Changing an antibody against a minor tail subunit

The target is a protein known as a minor tail subunit, and the sequence shown may be one domain of it.

Target: MANLLYPKWKEALLQASANSSLTGTVKVALVDTGTYTYSASHEFLSSLSGVVGTAQTIGTKTYTNGVFDGADVTYTAVTGATVEALVFYIDTGTAGTSRLVAYIDTGVTNLPITPNGGDINLSFNVAGIFAL

The site is mostly loops, including the stretch from Asp91 to Thr97 and a patch around Asn19, along with a short helix from Leu45 to Ser47. The binder is an antibody Fv, numbered sequentially along each chain.

Starting design: VH: QVQLVQSGAEVKKPGASVKVSCKASGYTFTTGLMSWVRQAPGQGLEWMGWISLKSRITSYNQKLQGRVTMTTDTSTSTAYMELRSLRSDDTAVYYCARMRNEDDPGYAYWGQGTLVTVSS VL: DIVMTQSPDSLAVSLGERATINCKSSQSLLFGYNKKNALTWYQQKPGQPPKLLIYWASTRASGVPDRFSGSGSGTDFTLTISSLQAEDVAVYYCQSLYGEDHTFGQGTKLEIK

The two are predicted to dock like this:
Amino acid sequence: MANLLYPKWKEALLQASANSSLTGTVKVALVDTGTYTYSASHEFLSSLSGVVGTAQTIGTKTYTNGVFDGADVTYTAVTGATVEALVFYIDTGTAGTSRLVAYIDTGVTNLPITPNGGDINLSFNVAGIFAL
Amino acid sequence: QVQLVQSGAEVKKPGASVKVSCKASGYTFTTGLMSWVRQAPGQGLEWMGWISLKSRITSYNQKLQGRVTMTTDTSTSTAYMELRSLRSDDTAVYYCARMRNEDDPGYAYWGQGTLVTVSS
Amino acid sequence: DIVMTQSPDSLAVSLGERATINCKSSQSLLFGYNKKNALTWYQQKPGQPPKLLIYWASTRASGVPDRFSGSGSGTDFTLTISSLQAEDVAVYYCQSLYGEDHTFGQGTKLEIK
């Protein structure tokens, strides 16, 4: 139970990798932690399992003082396992090159949540989603 | 019907740069990865890098020592690969290749190849 | 970086017989997301660009004859041509699409015995 940044993302940031910026498309996946276990060695979306529903793009992103924040996210007509965490990633259009950014299980309104076929609306902490 | 048509053969001196173009037709230029791959005479395929057509994020083969830049021009559906500080061992056929879509990884479409000869 | 190693470097097979080409990766190519392996196979004939044969380790690309099949998982993969035809003389390459580095194997030259 802890919000975590992926070390491989921080490594890419320190090298100013083109595949590290959060100014492009960032998506948020709903994750069943009964299936997926966070690992510090995970780097790309190809390592992620347990995705529930369809990952959504986070909009209205801000970066002030190293704090990442964005708009609430809505997932339509969700079914499947109970969702206990969110995984943020940089979307390149393929899972093998989409870099994992953050694993968030605290400070999100309505988590954990068991899908019932309706929409899931997630609100983030007013202080932001995570900080560097 | 997807086609990738590359620019013509080039002859260059060591130290120069080359920019090869790859024009796509028969497809929307907005999904998947475009890779550049080269093949020296009598040798195997060497991956040079890719550019995401959706996000413009790039990744390059480290062996190219930062000498390569890949870009796209959406208005003309054209991808470009520029290789700088050319050496004689950069003599090769250069291919562009693209994925069919995001869900089926694999470079389904290939350009005809562009011979770049680097000689003194 | 992922190293892709093919074996053999070359082989000769009689018309109508089975040809088998192996590809080993230095790490698993398995996507946890969909349980598929990001391994592709290409055919390249002299003077031509490569042609995609197989993606996701075992899915034949459109227009590829049924005699071509791919198998394997994790780090060990195989391309099989069940009944060799004269037009199958080519160099065959595997490629990883796992991670950022999309490296190729060194190639396997296939000839008619």

All structures and binding effects here are computed, and none has been measured. Each variant is built on and compared with the working design, the best so far.

Heavy-chain I57V with light-chain Y98F is expected to hurt. Heavy-chain Ile57, in CDR-H2, rests against target Asn19 and Thr92, while light-chain Tyr98 only grazes the site. The variant has no reliable modelled pose. Shortening the isoleucine may loosen its packing, but the two effects cannot be separated.

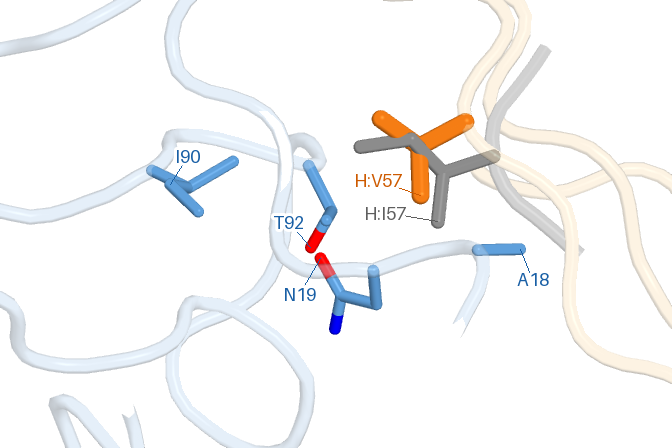
Heavy-chain I57V near target Ala18, Asn19, Ile90 and Thr92, with the old side chain gray, the new one orange and target residues blue. In every panel, a dashed line is a polar contact in that particular model; the discussion ignores those that don't recur across predictions.

Heavy-chain T58L brings a large predicted loss. This CDR-H2 threonine just brushes target Ala18, yet with leucine the antibody cannot be placed with confidence. So slight a contact does not explain the result; perhaps threonine helps shape the loop.

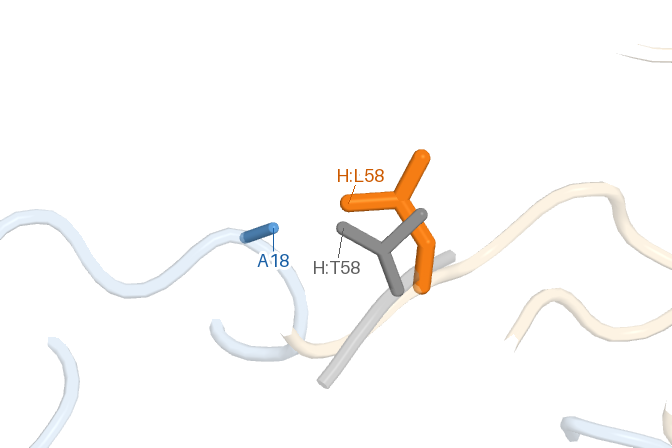
Heavy-chain T58L beside target Ala18.

Predicted affinity is much lower for heavy-chain S55K with light-chain E100L. Light-chain Glu100, in CDR-L3, forms a salt bridge with target Arg99, hydrogen-bonds to Asn19 and lies against Phe44. Leucine can make neither polar interaction. Lysine also adds bulk at heavy-chain Ser55, close to target Asp91 and Thr92. Either change could account for the uncertain pose.

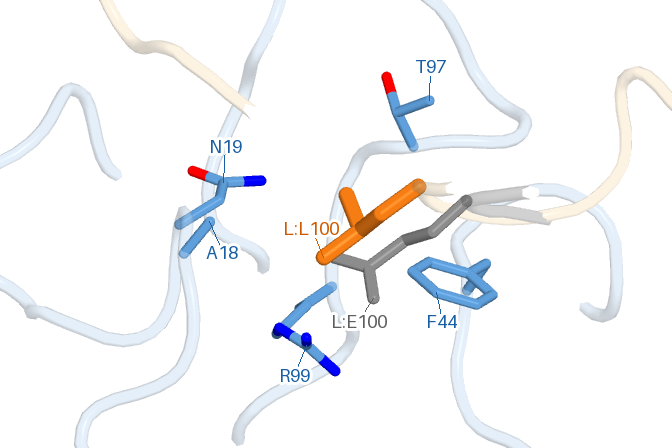
Light-chain E100L with target Asn19, Phe44 and Arg99.

Light-chain G32A is expected to help. Like glycine, the alanine in CDR-L1 makes a backbone hydrogen bond with target Ser46, and it adds packing against Ser47. Neighboring light-chain Tyr33 loses its backbone bond to target Leu48 and now lies along Leu45, Ser46 and Ala95. The added methyl group plausibly improves the fit to the helix. Ala32 joins the working design.

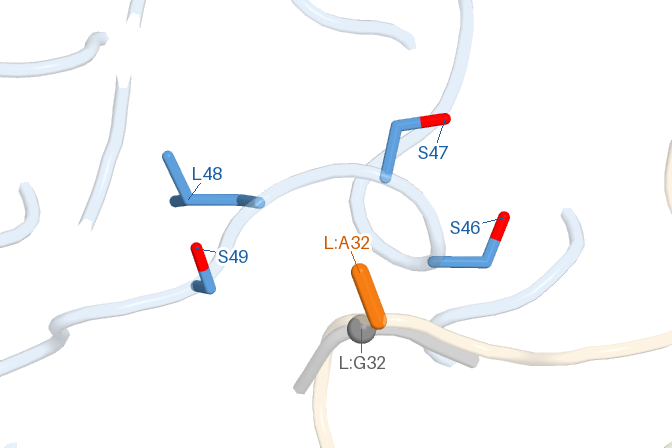
Light-chain G32A beside target Ser46 and Ser47.

Heavy-chain E102Q with light-chain Y33G ranks lower. In CDR-H3, glutamine sits against target Gly93 just as glutamate does. Glycine at light-chain 33 bonds to the backbone of target Ser46 and Ser47 but gives up the ring's packing. Light-chain Ala32 also loses its bond to Ser46, and heavy-chain Lys54 its salt bridge with target Asp91. The missing ring is a possible cause, though this pair cannot establish that.

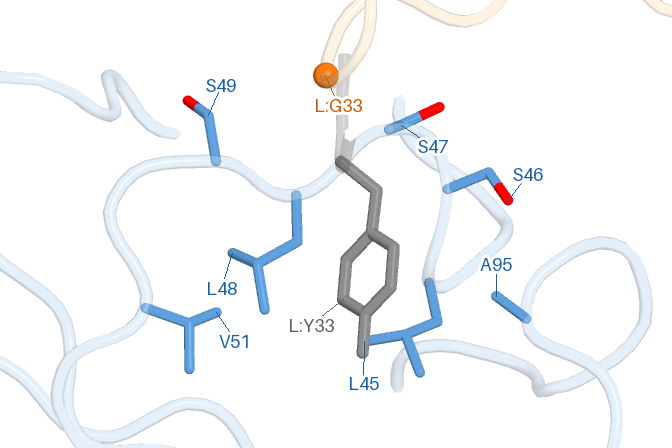
Light-chain Y33G with target Leu45, Ser46, Ser47 and Ala95.

A large predicted loss follows heavy-chain L33P/S52T, and no dependable pose emerges. Leu33, in CDR-H1, has only glancing contact with target Thr94 and Thr97, while Ser52, in CDR-H2, hydrogen-bonds to the backbone of target Thr92. Proline may distort the antibody backbone, or threonine's extra methyl may crowd that bond.

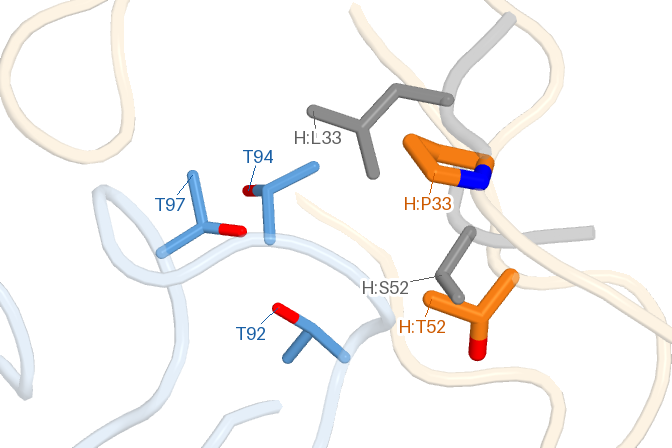
Heavy-chain L33P/S52T near target Thr92, Thr94 and Thr97.

Light-chain A32P/H102F ranks far lower, with the binding geometry left unresolved. Proline lacks a backbone NH and restricts the loop just where Ala32 bonds to target Ser46. Phenylalanine replaces a CDR-L3 histidine that scarcely reaches target Thr97. The proline is the more obvious suspect, but it is not tested alone.

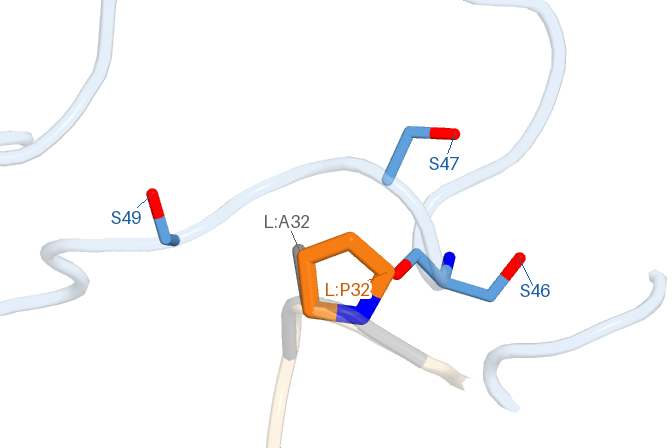
Light-chain A32P beside target Ser46 and Ser47.

Heavy-chain M99S is expected to hurt. This CDR-H3 methionine touches target Thr94 lightly, and serine keeps no lasting contact with the target. A longer, nonpolar side chain may be useful for filling this space.

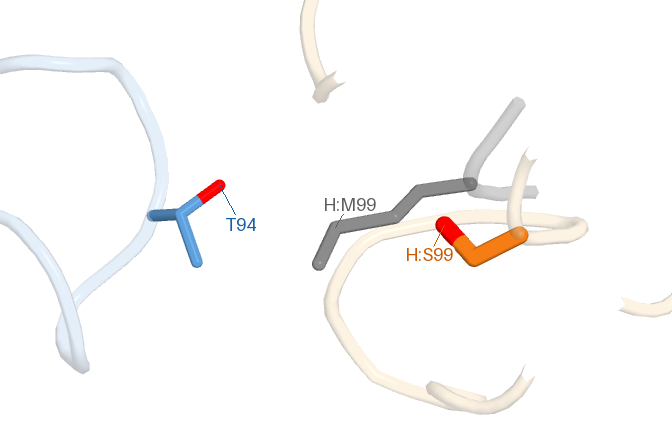
Heavy-chain M99S near target Thr94.

With light-chain F31Y/N34D, predicted affinity is much lower and the pose is uncertain. Phe31, in CDR-L1, packs against target Ser46, Ala95 and Gly96, where there may be little room for tyrosine's hydroxyl. Asn34 makes no consistent target contact, but a new negative charge there could disturb the loop.

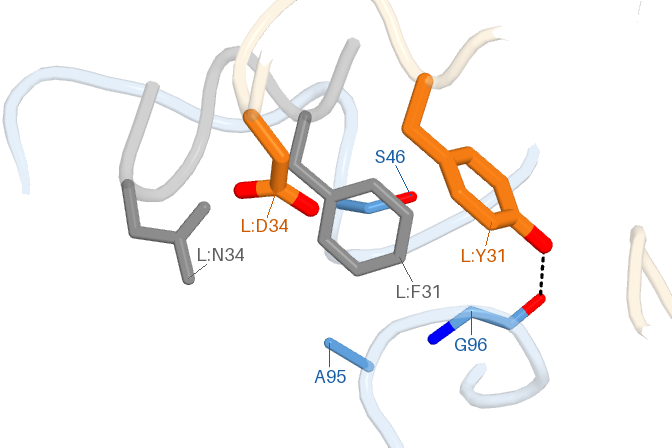
Light-chain F31Y/N34D with target Ser46, Ala95 and Gly96.

Heavy-chain W50S with light-chain G99H gives a large predicted loss. Heavy-chain Trp50, in CDR-H2, covers target Thr97, and light-chain Gly99, in CDR-L3, makes a backbone hydrogen bond with target Gly96. One change removes a broad ring and the other adds a ring where backbones meet. Either might explain why no convincing complex is modelled.

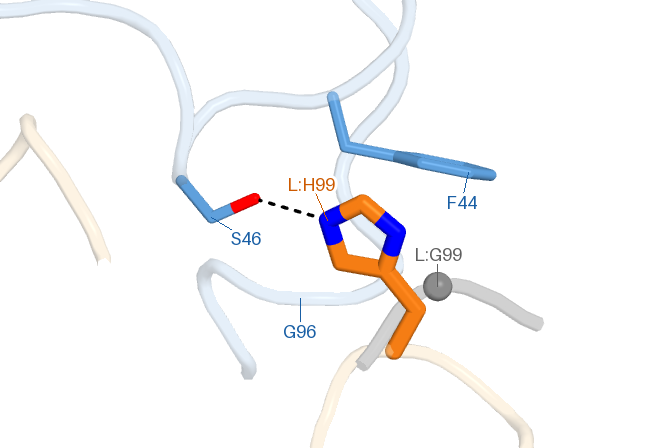
Light-chain G99H near target Phe44, Ser46 and Gly96.

Light-chain Y33G on its own ranks lower. Glycine again bonds to the backbone of target Ser46 and Ser47, and light-chain Asn34 gains a backbone bond to Ser46. However, the tyrosine's packing on target Leu45, Ser46 and Ala95 is gone, as are light-chain Ala32's contacts with the helix. Rearranged backbone bonds apparently cannot make up for the ring, and this change may suffice to explain the earlier paired result.

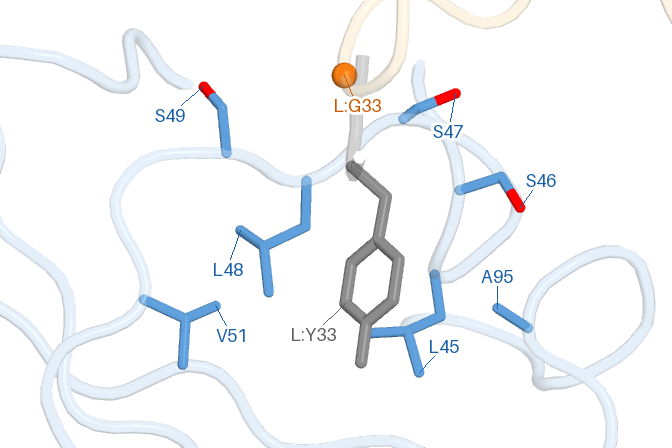
Light-chain Y33G with target Leu45, Ser46, Ser47 and Ala95.

Heavy-chain S52N with light-chain F31I is expected to hurt badly, and the model settles on no clear pose. Asparagine may be too long to reproduce the serine's bond to target Thr92, and branched isoleucine may fit poorly where the flat ring meets target Ala95 and Gly96. Both positions have now been changed twice, though never alone.

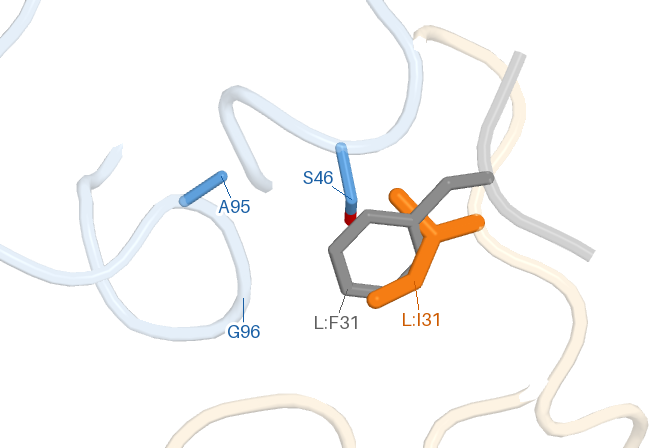
Light-chain F31I with target Ser46, Ala95 and Gly96.

Heavy-chain L33Q/K54N brings a predicted gain. Where leucine only skims the surface, Gln33 hydrogen-bonds to target Thr97 and the backbone of Thr92. In CDR-H2, Lys54 has a salt bridge with target Asp91 but sits near the like charge of Lys27; neutral Asn54 instead hydrogen-bonds to Thr25 and the backbone of Asp91. Heavy-chain Trp50 and Ile57 also gain packing on target Thr92 and Ala18, respectively. Amides seem to suit this polar surface, although the credit cannot be divided. Both changes enter the working design.

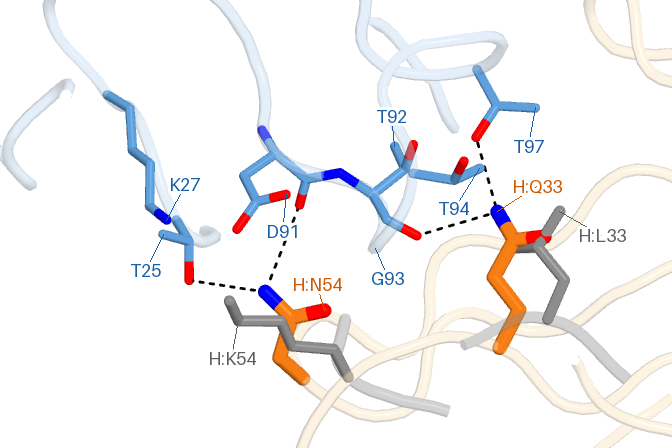
Heavy-chain L33Q/K54N with target Thr25, Lys27, Asp91, Thr92 and Thr97.

Light-chain F31L/A32P ranks far lower and yields no trustworthy pose. Leucine removes the aromatic face that meets target Ser46 and Gly96, while proline again constrains the backbone next to the helix. The result echoes earlier variants at both positions without isolating either.

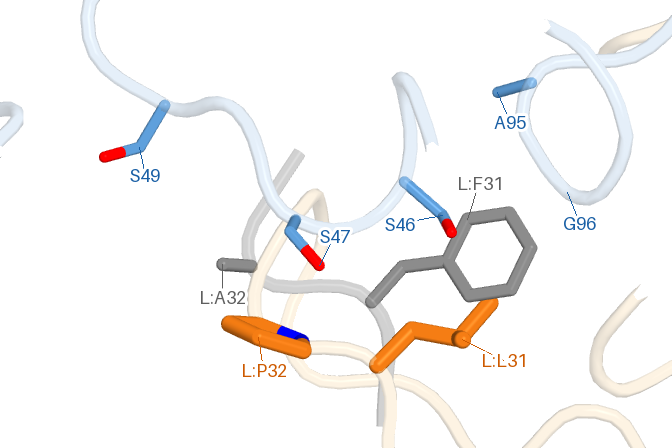
Light-chain F31L/A32P near target Ser46, Ser47, Ala95 and Gly96.

Heavy-chain G32S leaves predicted affinity about the same. Glycine and serine at this CDR-H1 position both merely skirt target Thr92 and Gly93, so the hydroxyl seems to add little. The working design keeps glycine.

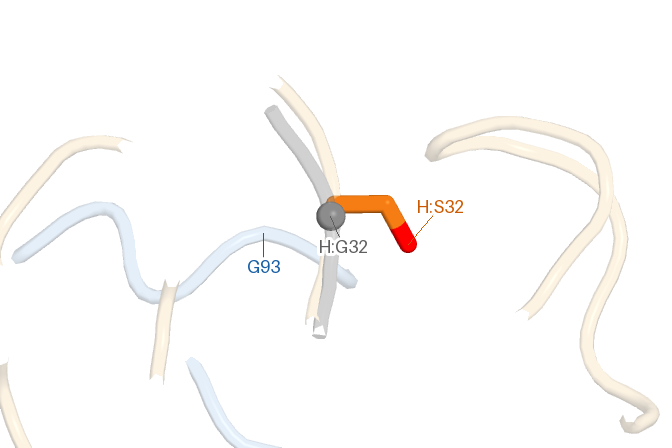
Heavy-chain G32S beside target Gly93.

Light-chain L30Y/Y98A ranks higher. Neither leucine nor tyrosine at position 30, in CDR-L1, holds a steady target contact, and alanine at 98, in CDR-L3, drops the tyrosine's faint contact with target Ser46 and Ser47. The contacts do not explain this gain. Both changes are kept.

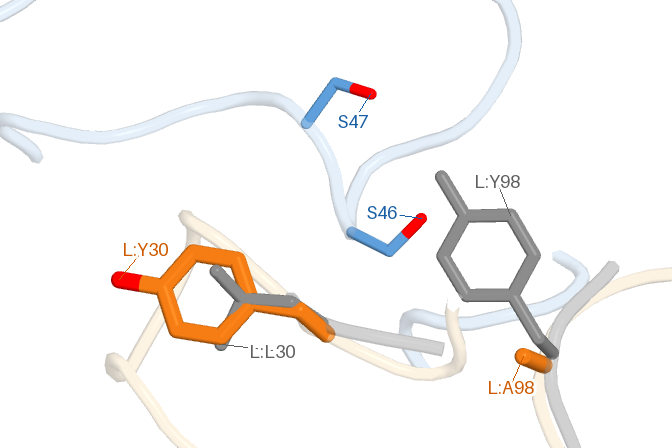
Light-chain L30Y/Y98A near target Ser46 and Ser47.

The best design overall carries heavy-chain L33Q/K54N and light-chain L30Y/G32A/Y98A. It ranks far higher than the start, and its interface is predicted with confidence.

Final design: VH: QVQLVQSGAEVKKPGASVKVSCKASGYTFTTGQMSWVRQAPGQGLEWMGWISLNSRITSYNQKLQGRVTMTTDTSTSTAYMELRSLRSDDTAVYYCARMRNEDDPGYAYWGQGTLVTVSS VL: DIVMTQSPDSLAVSLGERATINCKSSQSLYFAYNKKNALTWYQQKPGQPPKLLIYWASTRASGVPDRFSGSGSGTDFTLTISSLQAEDVAVYYCQSLAGEDHTFGQGTKLEIK

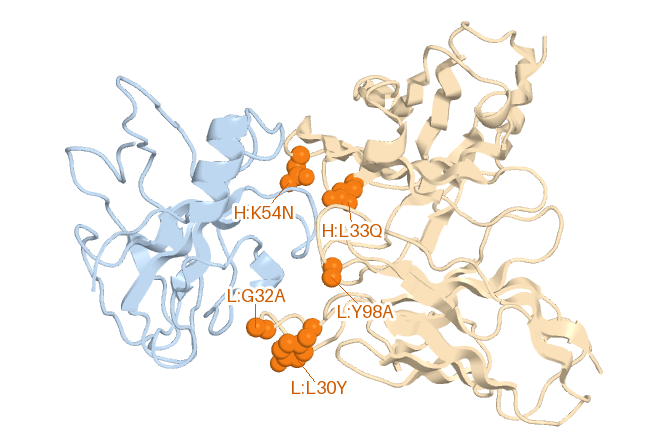
The whole final complex, with the target pale blue, the binder pale orange and side chains that differ from the start as orange spheres.

Around target Thr25, Asp91, Thr92 and Thr97, the predictions favor neutral hydrogen-bonding side chains: heavy-chain Gln33, Ser52, Asn54 and Ser55. Heavy-chain Trp50, Ile57 and Met99 supply nonpolar packing beside them. At the target helix and Ala95 and Gly96, they favor a small light-chain Ala32 between aromatic Phe31 and Tyr33. Light-chain Glu100 provides the acidic partner for target Arg99.

The predictions argue most directly against removing the light-chain Tyr33 ring, shortening heavy-chain Met99 to serine, or placing leucine at heavy-chain 58. Paired changes also suggest avoiding proline at light-chain 32 or heavy-chain 33, bulk at light-chain Gly99, and replacements for light-chain Phe31 and Glu100 or heavy-chain Trp50 and Ser52.